The target is a KTSC domain-containing protein from Actinomycetes, possibly just one domain of it: MRRRAVESSSVRSVGWSDGTLELEYVNGYVYQYLDVPQPTFAALMAASSIGAYVNEHIKPYYDFRES

The starting design is a 92-residue minibinder: SLSRRDRRILRRAMRAVRRLRRYVAQQPGIDPAARRAANFMGNWLEDIIEDYEDGEISVREMARELRDLDSIARDYLEQVKEAAREARRAAQ

Modelled complex:
């Protein structure tokens, strides 16, 4: 899945396709978060701090796998 | 060269993003979050088109991404409109 660069100190790029949210961290690790609803991805795009949104609203709630 | 179907997918996504950006630009006191999301989707649309033109993605991948963007932009616009209607009701 393709990702887009974002302005964040911790997240380099984000992508979403068919319920899978993919995050590239600035240290180079890539994680896929599963069953993320489309409105949640829209909220991530709207967030003033993408890193804070990920820590508060993604990591605690969605299963993930490393890429 | 794009097929007729792929051109329709592109035009639909372009309209969805344009409608969102217009609505956000025209609303006094719009939530800054809506502006950020509209800008993100505008940049997303430009990136899809450029990557296809540069040969970085296939027409199939471009069409898939455009359908995702179309759906997200349309749903988000409806959420922004609903929030504006709720704000007007609360002010009465």
């Amino acid at each position: 899945m393709r990702r887009r660069a974002v302005e964040s100190s911790s997240v380099r790029s984000v992508g979403w396709s068919d319920g899978t949210l993919e995050l590239e961290y600035v240290n180079g690790y890539v994680y896929q978060y599963l069953d993320v609803p489309q409105p949640t991805f829209a909220a991530l795009m709207a967030a003033s701090s993408i890193g804070a949104y990920v820590n508060e609203h993604i990591k605690p709630y969605y299963d993930f796998r490393e890429s | 060269s794009l097929s007729r179907r792929d051109r329709r997918i592109l035009r639909r996504a372009m309209r969805a993003v344009r409608r969102l950006r217009r609505y956000v630009a025209q609303q006094p006191g719009i939530d800054p979050a809506a502006r950020r999301a509209a800008n993100f989707m505008g940049n997303w649309l430009e990136d899809i088109i450029e990557d296809y033109e540069d040969g970085e993605i296939s027409v199939r991948e471009m069409a898939r991404e455009l359908r995702d963007l179309d759906s997200i932009a349309r749903d988000y616009l409806e959420q922004v409109k609903e929030a504006a209607r709720e704000a007007r009701r609360a002010a009465q």

The site combines a largely nonpolar helical patch, formed by target Phe41, Ala42, Met45 and Ala46, with two positive loop residues, Arg2 and Arg4. The target's Trp16, Ser17, Gln38, Ala47 and Ser48 border it. The binder's second helix lays Ala37, Phe40, Met41 and Trp44 on the patch, its third helix adds Ile72 and Tyr76, and its Asp51 and Glu65 form salt bridges to the arginines.

Every structure here, and every gain, loss or lack of change in affinity, is computed rather than measured. Each mutant is built on and compared with the working design, meaning the best binder so far.

The first mutant changes asparagine 43 to arginine in the second helix, and is expected to leave affinity about the same. Neither side chain makes a lasting contact with the target, so the added length and charge seem to have nothing to act on. The starting sequence remains the working design.

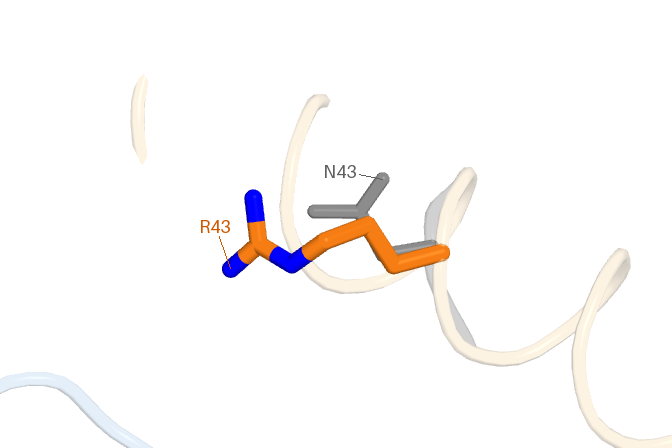
Asparagine 43 to arginine, with the old side chain gray and the new one orange; target residues, blue in close-ups, are too distant to appear. Only one of the repeated predictions is pictured each time, with dashes for its possible hydrogen bonds; the description keeps to bonds found in a majority of the models.

Changing methionine 41 to isoleucine in the second helix, with arginine 64 to glutamate and glutamate 65 to glutamine in the third, is expected to reduce affinity sharply. Beforehand, Met41 rests on target Met45, Arg64 grazes target Ser17, and Glu65 pairs with both target arginines. The mutant cannot be placed reliably on the target. Glutamine lacks the charge for those salt bridges, which is a plausible cause, but the three replacements cannot be separated.

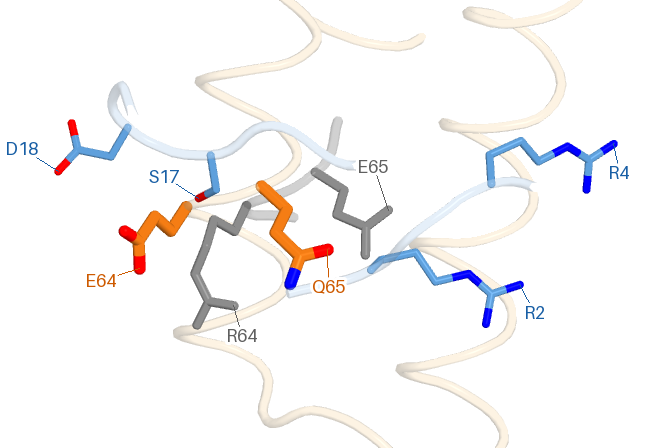
Glutamate 65 to glutamine and arginine 64 to glutamate, with target Arg2, Arg4, Ser17 and Asp18.

The next mutant combines arginine 36 to methionine, phenylalanine 40 to methionine and serine 71 to alanine. It is expected to reduce affinity greatly, and its binding position is uncertain. In the second helix, Arg36 normally hydrogen-bonds to the backbone of target Ala46, while Phe40 lies against target Arg4, Val14, Phe41 and Met45. Ser71, in the third, only brushes target Gln38. Methionine supplies neither a side-chain hydrogen-bond donor nor a flat ring, so either loss could matter.

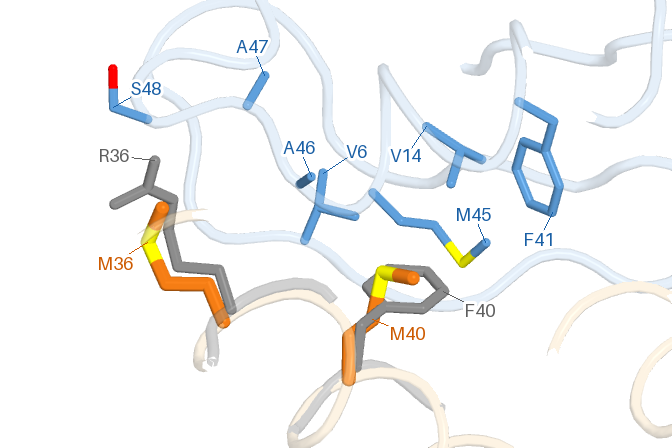
Phenylalanine 40 to methionine and arginine 36 to methionine, overlaid on the working design's pose near target Phe41, Met45 and Ala46.

Aspartate 47 to glutamate, in the second helix, is expected to enhance affinity. The aspartate scarcely reaches target Arg2 and Arg4, whereas the glutamate forms a salt bridge with Arg4. Both carry the same charge, so the benefit probably comes from reach: one more methylene group brings the carboxylate within pairing distance. Glu47 joins the working design.

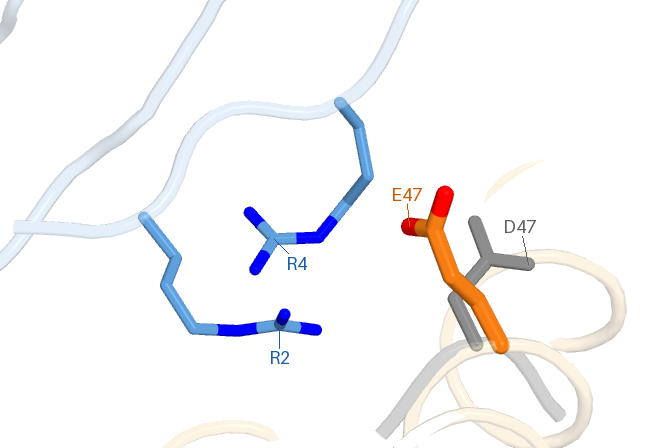
Aspartate 47 to glutamate, beside target Arg2 and Arg4.

Changing arginine 36 to serine is expected to reduce affinity severely. Besides its hydrogen bond to the target backbone, the arginine stretches along target Ala46, Ala47 and Ser48. With serine, no dependable bound arrangement emerges. Serine can form hydrogen bonds too, but is presumably too short to make this one or cover the same surface. Arg36 stays.

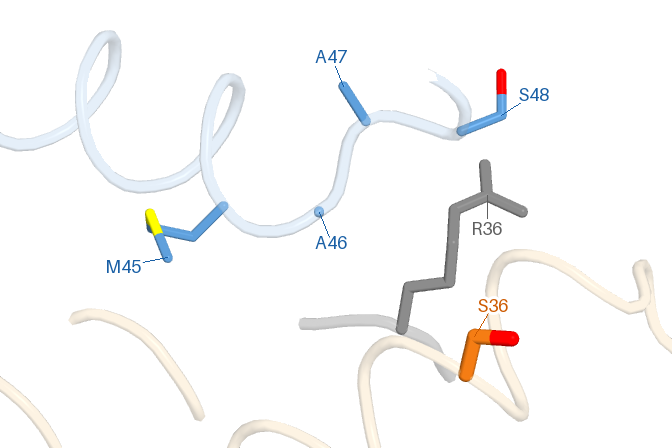
Arginine 36 to serine, with target Met45, Ala46, Ala47 and Ser48.

Together, alanine 37 to phenylalanine, glutamate 61 to aspartate and tyrosine 76 to methionine are expected to reduce affinity by a wide margin. Ala37 sits against target Ala46, and the third-helix residues Glu61 and Tyr76 touch target Arg2 and Ala42, respectively. The mutant has no well-defined placement. A rigid ring at 37 might crowd the interface, although the shorter acid or the missing tyrosine could also be responsible.

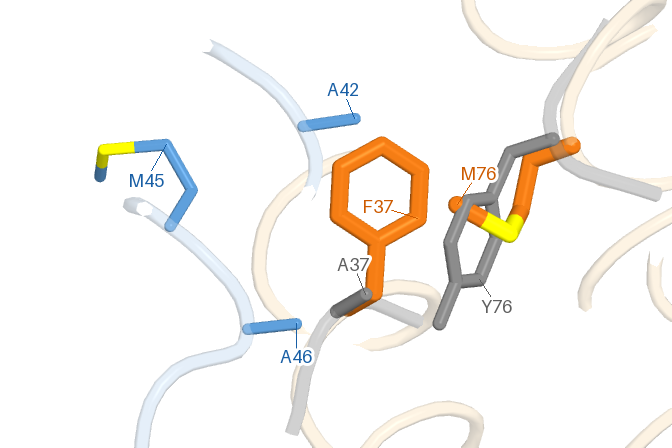
Alanine 37 to phenylalanine and tyrosine 76 to methionine, with target Ala42, Met45 and Ala46.

The single replacement of alanine 37 to leucine is expected to enhance affinity. Where alanine meets only target Ala46, leucine spans Ala42, Met45 and Ala46, probably burying more of the nonpolar patch. Other binder residues adjust: Phe40 gains contact with target Phe41 and leaves Val14, Met41 leaves target Met45, and Ile72 leaves target Trp16. A favorable replacement can therefore cost some contacts elsewhere. Leu37 is carried forward.

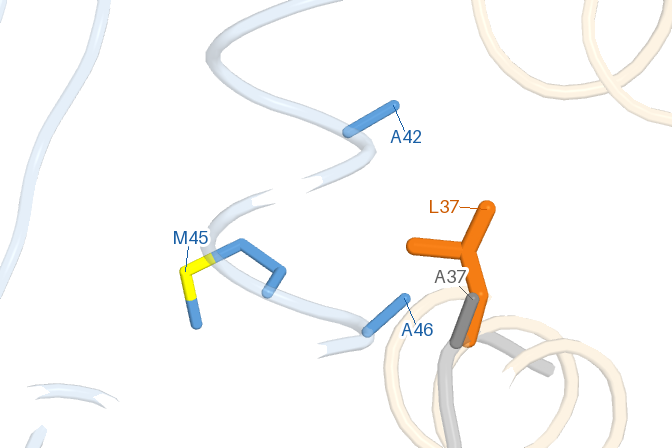
Alanine 37 to leucine, with target Ala42, Met45 and Ala46.

In the third helix, isoleucine 72 to leucine is expected to reduce affinity greatly. Isoleucine nestles against target Gln38 and Phe41. Leucine keeps both and adds Ala42, while binder Arg36 loses touch with target Ala47. These small shifts do not readily explain so large an effect, though moving the side chain's branch point may alter how the helices sit. Ile72 is retained.

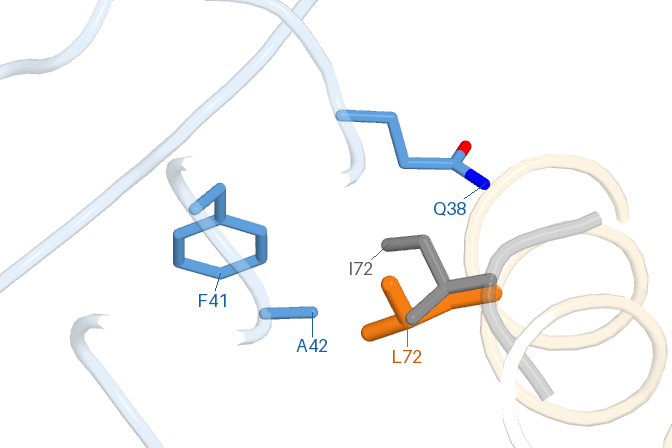
Isoleucine 72 to leucine, with target Gln38, Phe41 and Ala42.

At the same position, isoleucine 72 to phenylalanine is expected to reduce affinity just as clearly, again by a large amount. The ring touches target Gln38, Phe41 and Ala42, but binder Arg36 loses its packing against target Ala46 and Ala47, and binder Phe40 parts from target Phe41. Both replacements suggest that a different shape here gains a local contact at the expense of the second helix's fit.

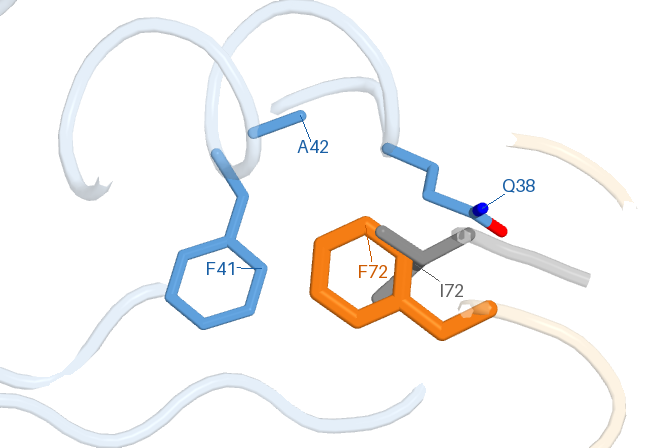
Isoleucine 72 to phenylalanine, with target Gln38, Phe41 and Ala42.

A mutant carrying leucine 37 to arginine, glutamate 47 to leucine and tyrosine 76 to methionine is expected to reduce affinity steeply. In the working design, Leu37 covers the nonpolar patch, Glu47 lies against target Arg4, and Tyr76 only skims target Ala42. No trustworthy complex is obtained for the mutant. Putting a charge on the patch and removing one beside an arginine both look like poor matches, but neither is tested alone.

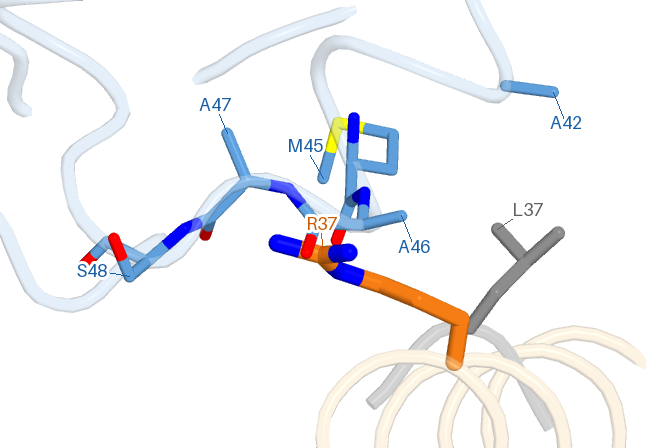
Leucine 37 to arginine, overlaid on the working design's pose near target Ala42, Met45 and Ala46.

Glutamate 47 to threonine, arginine 64 to histidine and serine 71 to glutamine are jointly expected to reduce affinity greatly. At this stage Glu47 contacts target Arg4, while Arg64 and Ser71 hydrogen-bond to target Ser17 and Gln38, respectively. The mutant's position on the target is unresolved. All three new residues are polar, but polar interactions depend on distance and direction, which these side chains may fail to match.

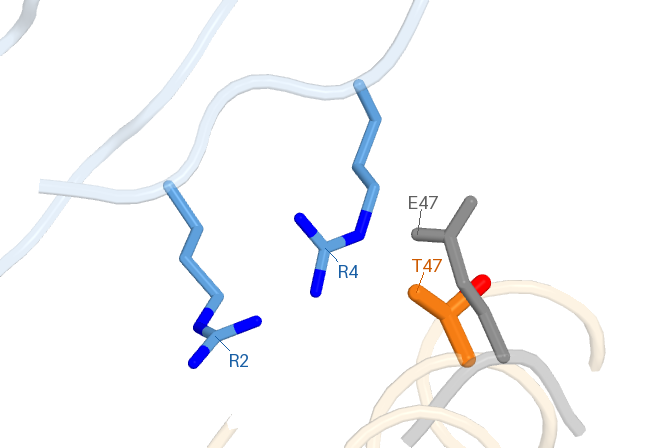
Glutamate 47 to threonine, beside target Arg2 and Arg4.

Three third-helix replacements, aspartate 68 to methionine, serine 71 to proline and glutamine 79 to leucine, are expected to reduce affinity drastically. Asp68 lightly touches target Trp16, Ser17 and Gln38, and Gln79 just reaches target Pro39. Ser71 bonds to target Gln38 through both backbone and side chain. The mutant finds no convincing bound position. Proline removes the hydroxyl and tends to distort helices, making it a reasonable suspect among the three.

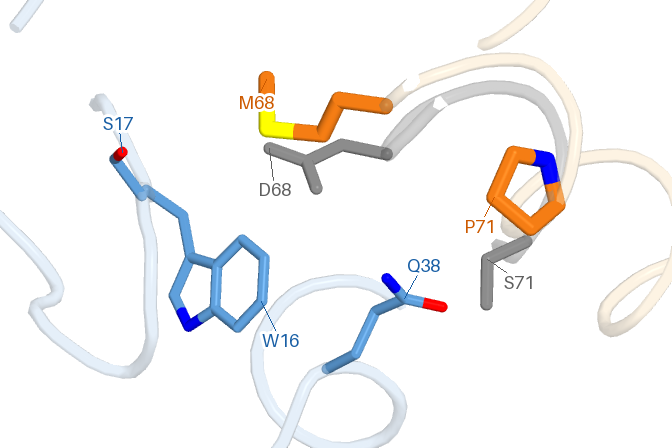
Aspartate 68 to methionine and serine 71 to proline, with target Trp16, Ser17 and Gln38.

In the loop between the second and third helices, isoleucine 57 to glutamate is expected to have little effect on affinity. Glutamate keeps isoleucine's contact with target Arg2 and adds salt bridges to both arginines. Binder Asp51 and Glu56 also gain interactions with them. However, binder Glu65 loses its bridge to Arg2, Phe40 leaves target Arg4, and Arg64 loses its bond to target Ser17. The gains and losses apparently cancel, and Ile57 stays.

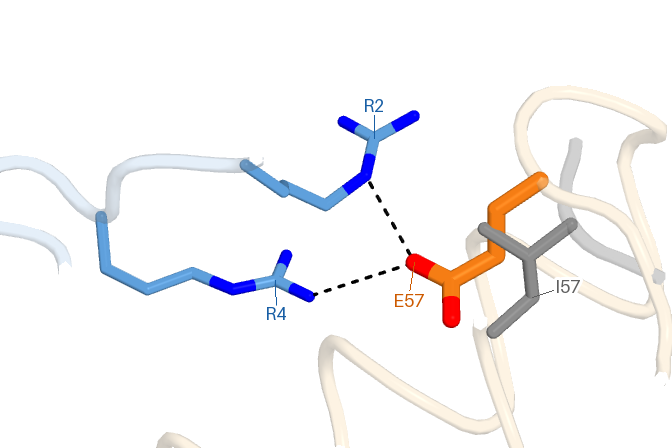
Isoleucine 57 to glutamate, beside target Arg2 and Arg4.

Combining asparagine 43 to arginine, aspartate 75 to asparagine and glutamate 86 to alanine is expected to enhance affinity. Asp75, in the third helix, has by now only a marginal contact with target Gln38. Asparagine, whose amide can both donate and accept, makes a hydrogen bond to it. Positions 43 and 86 have no persistent target contact before or after.

Elsewhere, binder Asp51 and Glu56 gain salt bridges to target Arg4 and Arg2, respectively, while binder Glu65 leaves Arg2 and Phe40 leaves Arg4. The new hydrogen bond is an appealing explanation, but Asn75 is not tested alone. All three replacements enter the working design.

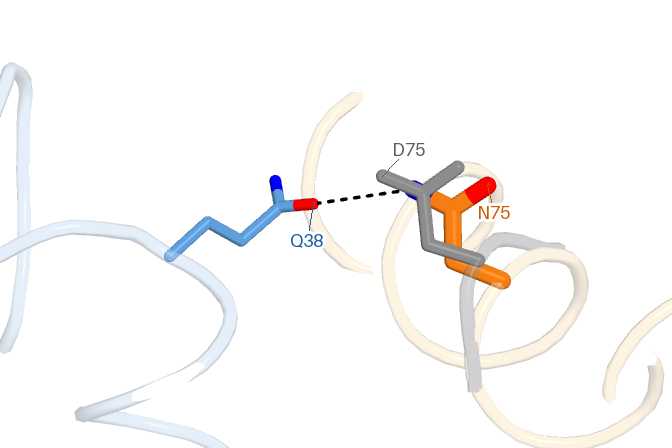
Aspartate 75 to asparagine, with target Gln38.

Isoleucine 48 to alanine, in the second helix, is expected to enhance affinity. Both side chains merely graze target Arg4, so the contacts do not explain the result. Alanine's strong preference for helices could contribute, but that is conjecture. The working design takes on Ala48.

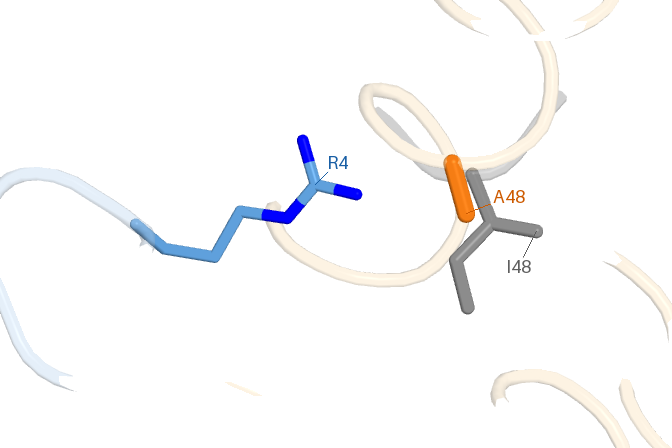
Isoleucine 48 to alanine, with target Arg4.

Changing arginine 36 to proline is expected to reduce affinity sharply. The arginine now hydrogen-bonds to the backbones of target Ala46 and Ala47 and lies along Ser48, whereas proline only brushes target Met45. Binder Phe40, Asp51 and Ile57 gain packing against the target arginines, but Asp51 loses its bridge to Arg4 and binder Asp68 leaves target Trp16. As with serine, losing a long hydrogen-bond donor is the likely problem, perhaps compounded by helix strain.

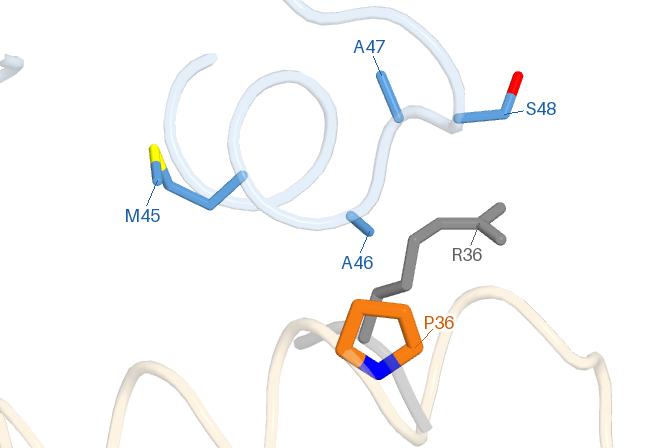
Arginine 36 to proline, with target Met45, Ala46, Ala47 and Ser48.

Aspartate 68 to valine is expected to reduce affinity. Either residue rests against target Trp16, so the more hydrophobic side chain picks up no new partner, and binder Asn75 loses its hydrogen bond to target Gln38. Valine's branching near the backbone may nudge the third helix enough to break that bond. The working design keeps Asp68.

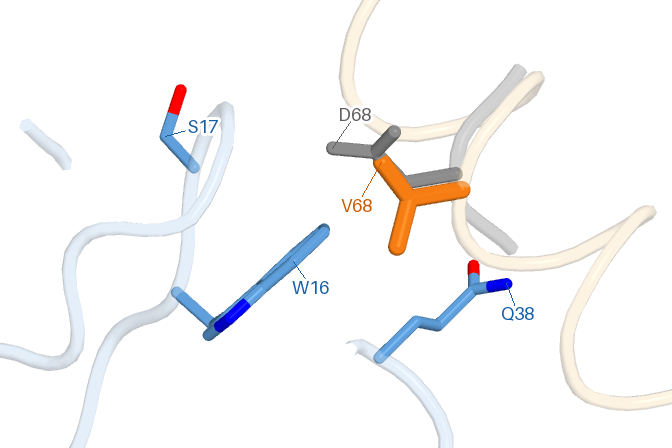
Aspartate 68 to valine, with target Trp16, Ser17 and Gln38.

The replacement of isoleucine 72 to asparagine is expected to reduce affinity severely. Isoleucine fits against target Gln38 and Phe41, while the asparagine mutant cannot be positioned with any certainty. Burying an amide against Phe41 probably costs hydrogen bonds to water with little return. Taken with leucine and phenylalanine, this suggests that position 72 needs both isoleucine's nonpolar character and its shape.

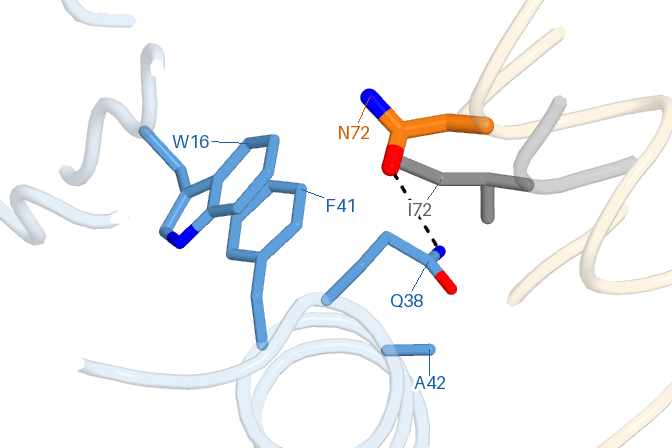
Isoleucine 72 to asparagine, with target Trp16, Gln38, Phe41 and Ala42.

The best design overall carries alanine 37 to leucine, asparagine 43 to arginine, aspartate 47 to glutamate, isoleucine 48 to alanine, aspartate 75 to asparagine and glutamate 86 to alanine. Together these are expected to enhance affinity greatly over the start, and the interface is predicted with confidence.

Its sequence is: SLSRRDRRILRRAMRAVRRLRRYVAQQPGIDPAARRLANFMGRWLEEAIEDYEDGEISVREMARELRDLDSIARNYLEQVKEAARAARRAAQ

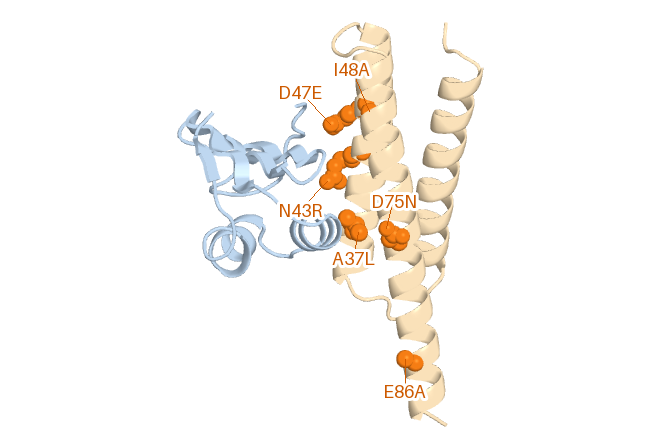
The whole final complex, with the target pale blue, the binder pale orange and the side chains that differ from the start as orange spheres.

Against this target, the predictions favor a closely fitted nonpolar center. Binder Leu37 spans target Ala42, Met45 and Ala46, with binder Ala33 alongside, and the binder's aromatic Phe40 and Trp44 join its branched Ile72 around target Phe41. They also favor polar groups with suitable reach at the edges: arginine at binder position 36 for the backbone of target Ala46 and Ala47, and serine at 71 and asparagine at 75 for target Gln38. Acids at binder positions 47, 51 and 65 complement target Arg2 and Arg4, with glutamate preferred to aspartate at 47, although a further acid at 57 brings no predicted gain. Alanine is preferred to isoleucine at 48, for reasons that remain unclear.

The predictions argue against serine or proline at binder position 36, valine at 68, and leucine, phenylalanine or asparagine at 72. With less certainty, because these replacements come only in combinations, they also discourage a ring or a charge at 37, losing the ring at 40, removing the acid at 47 or 65, and proline at 71.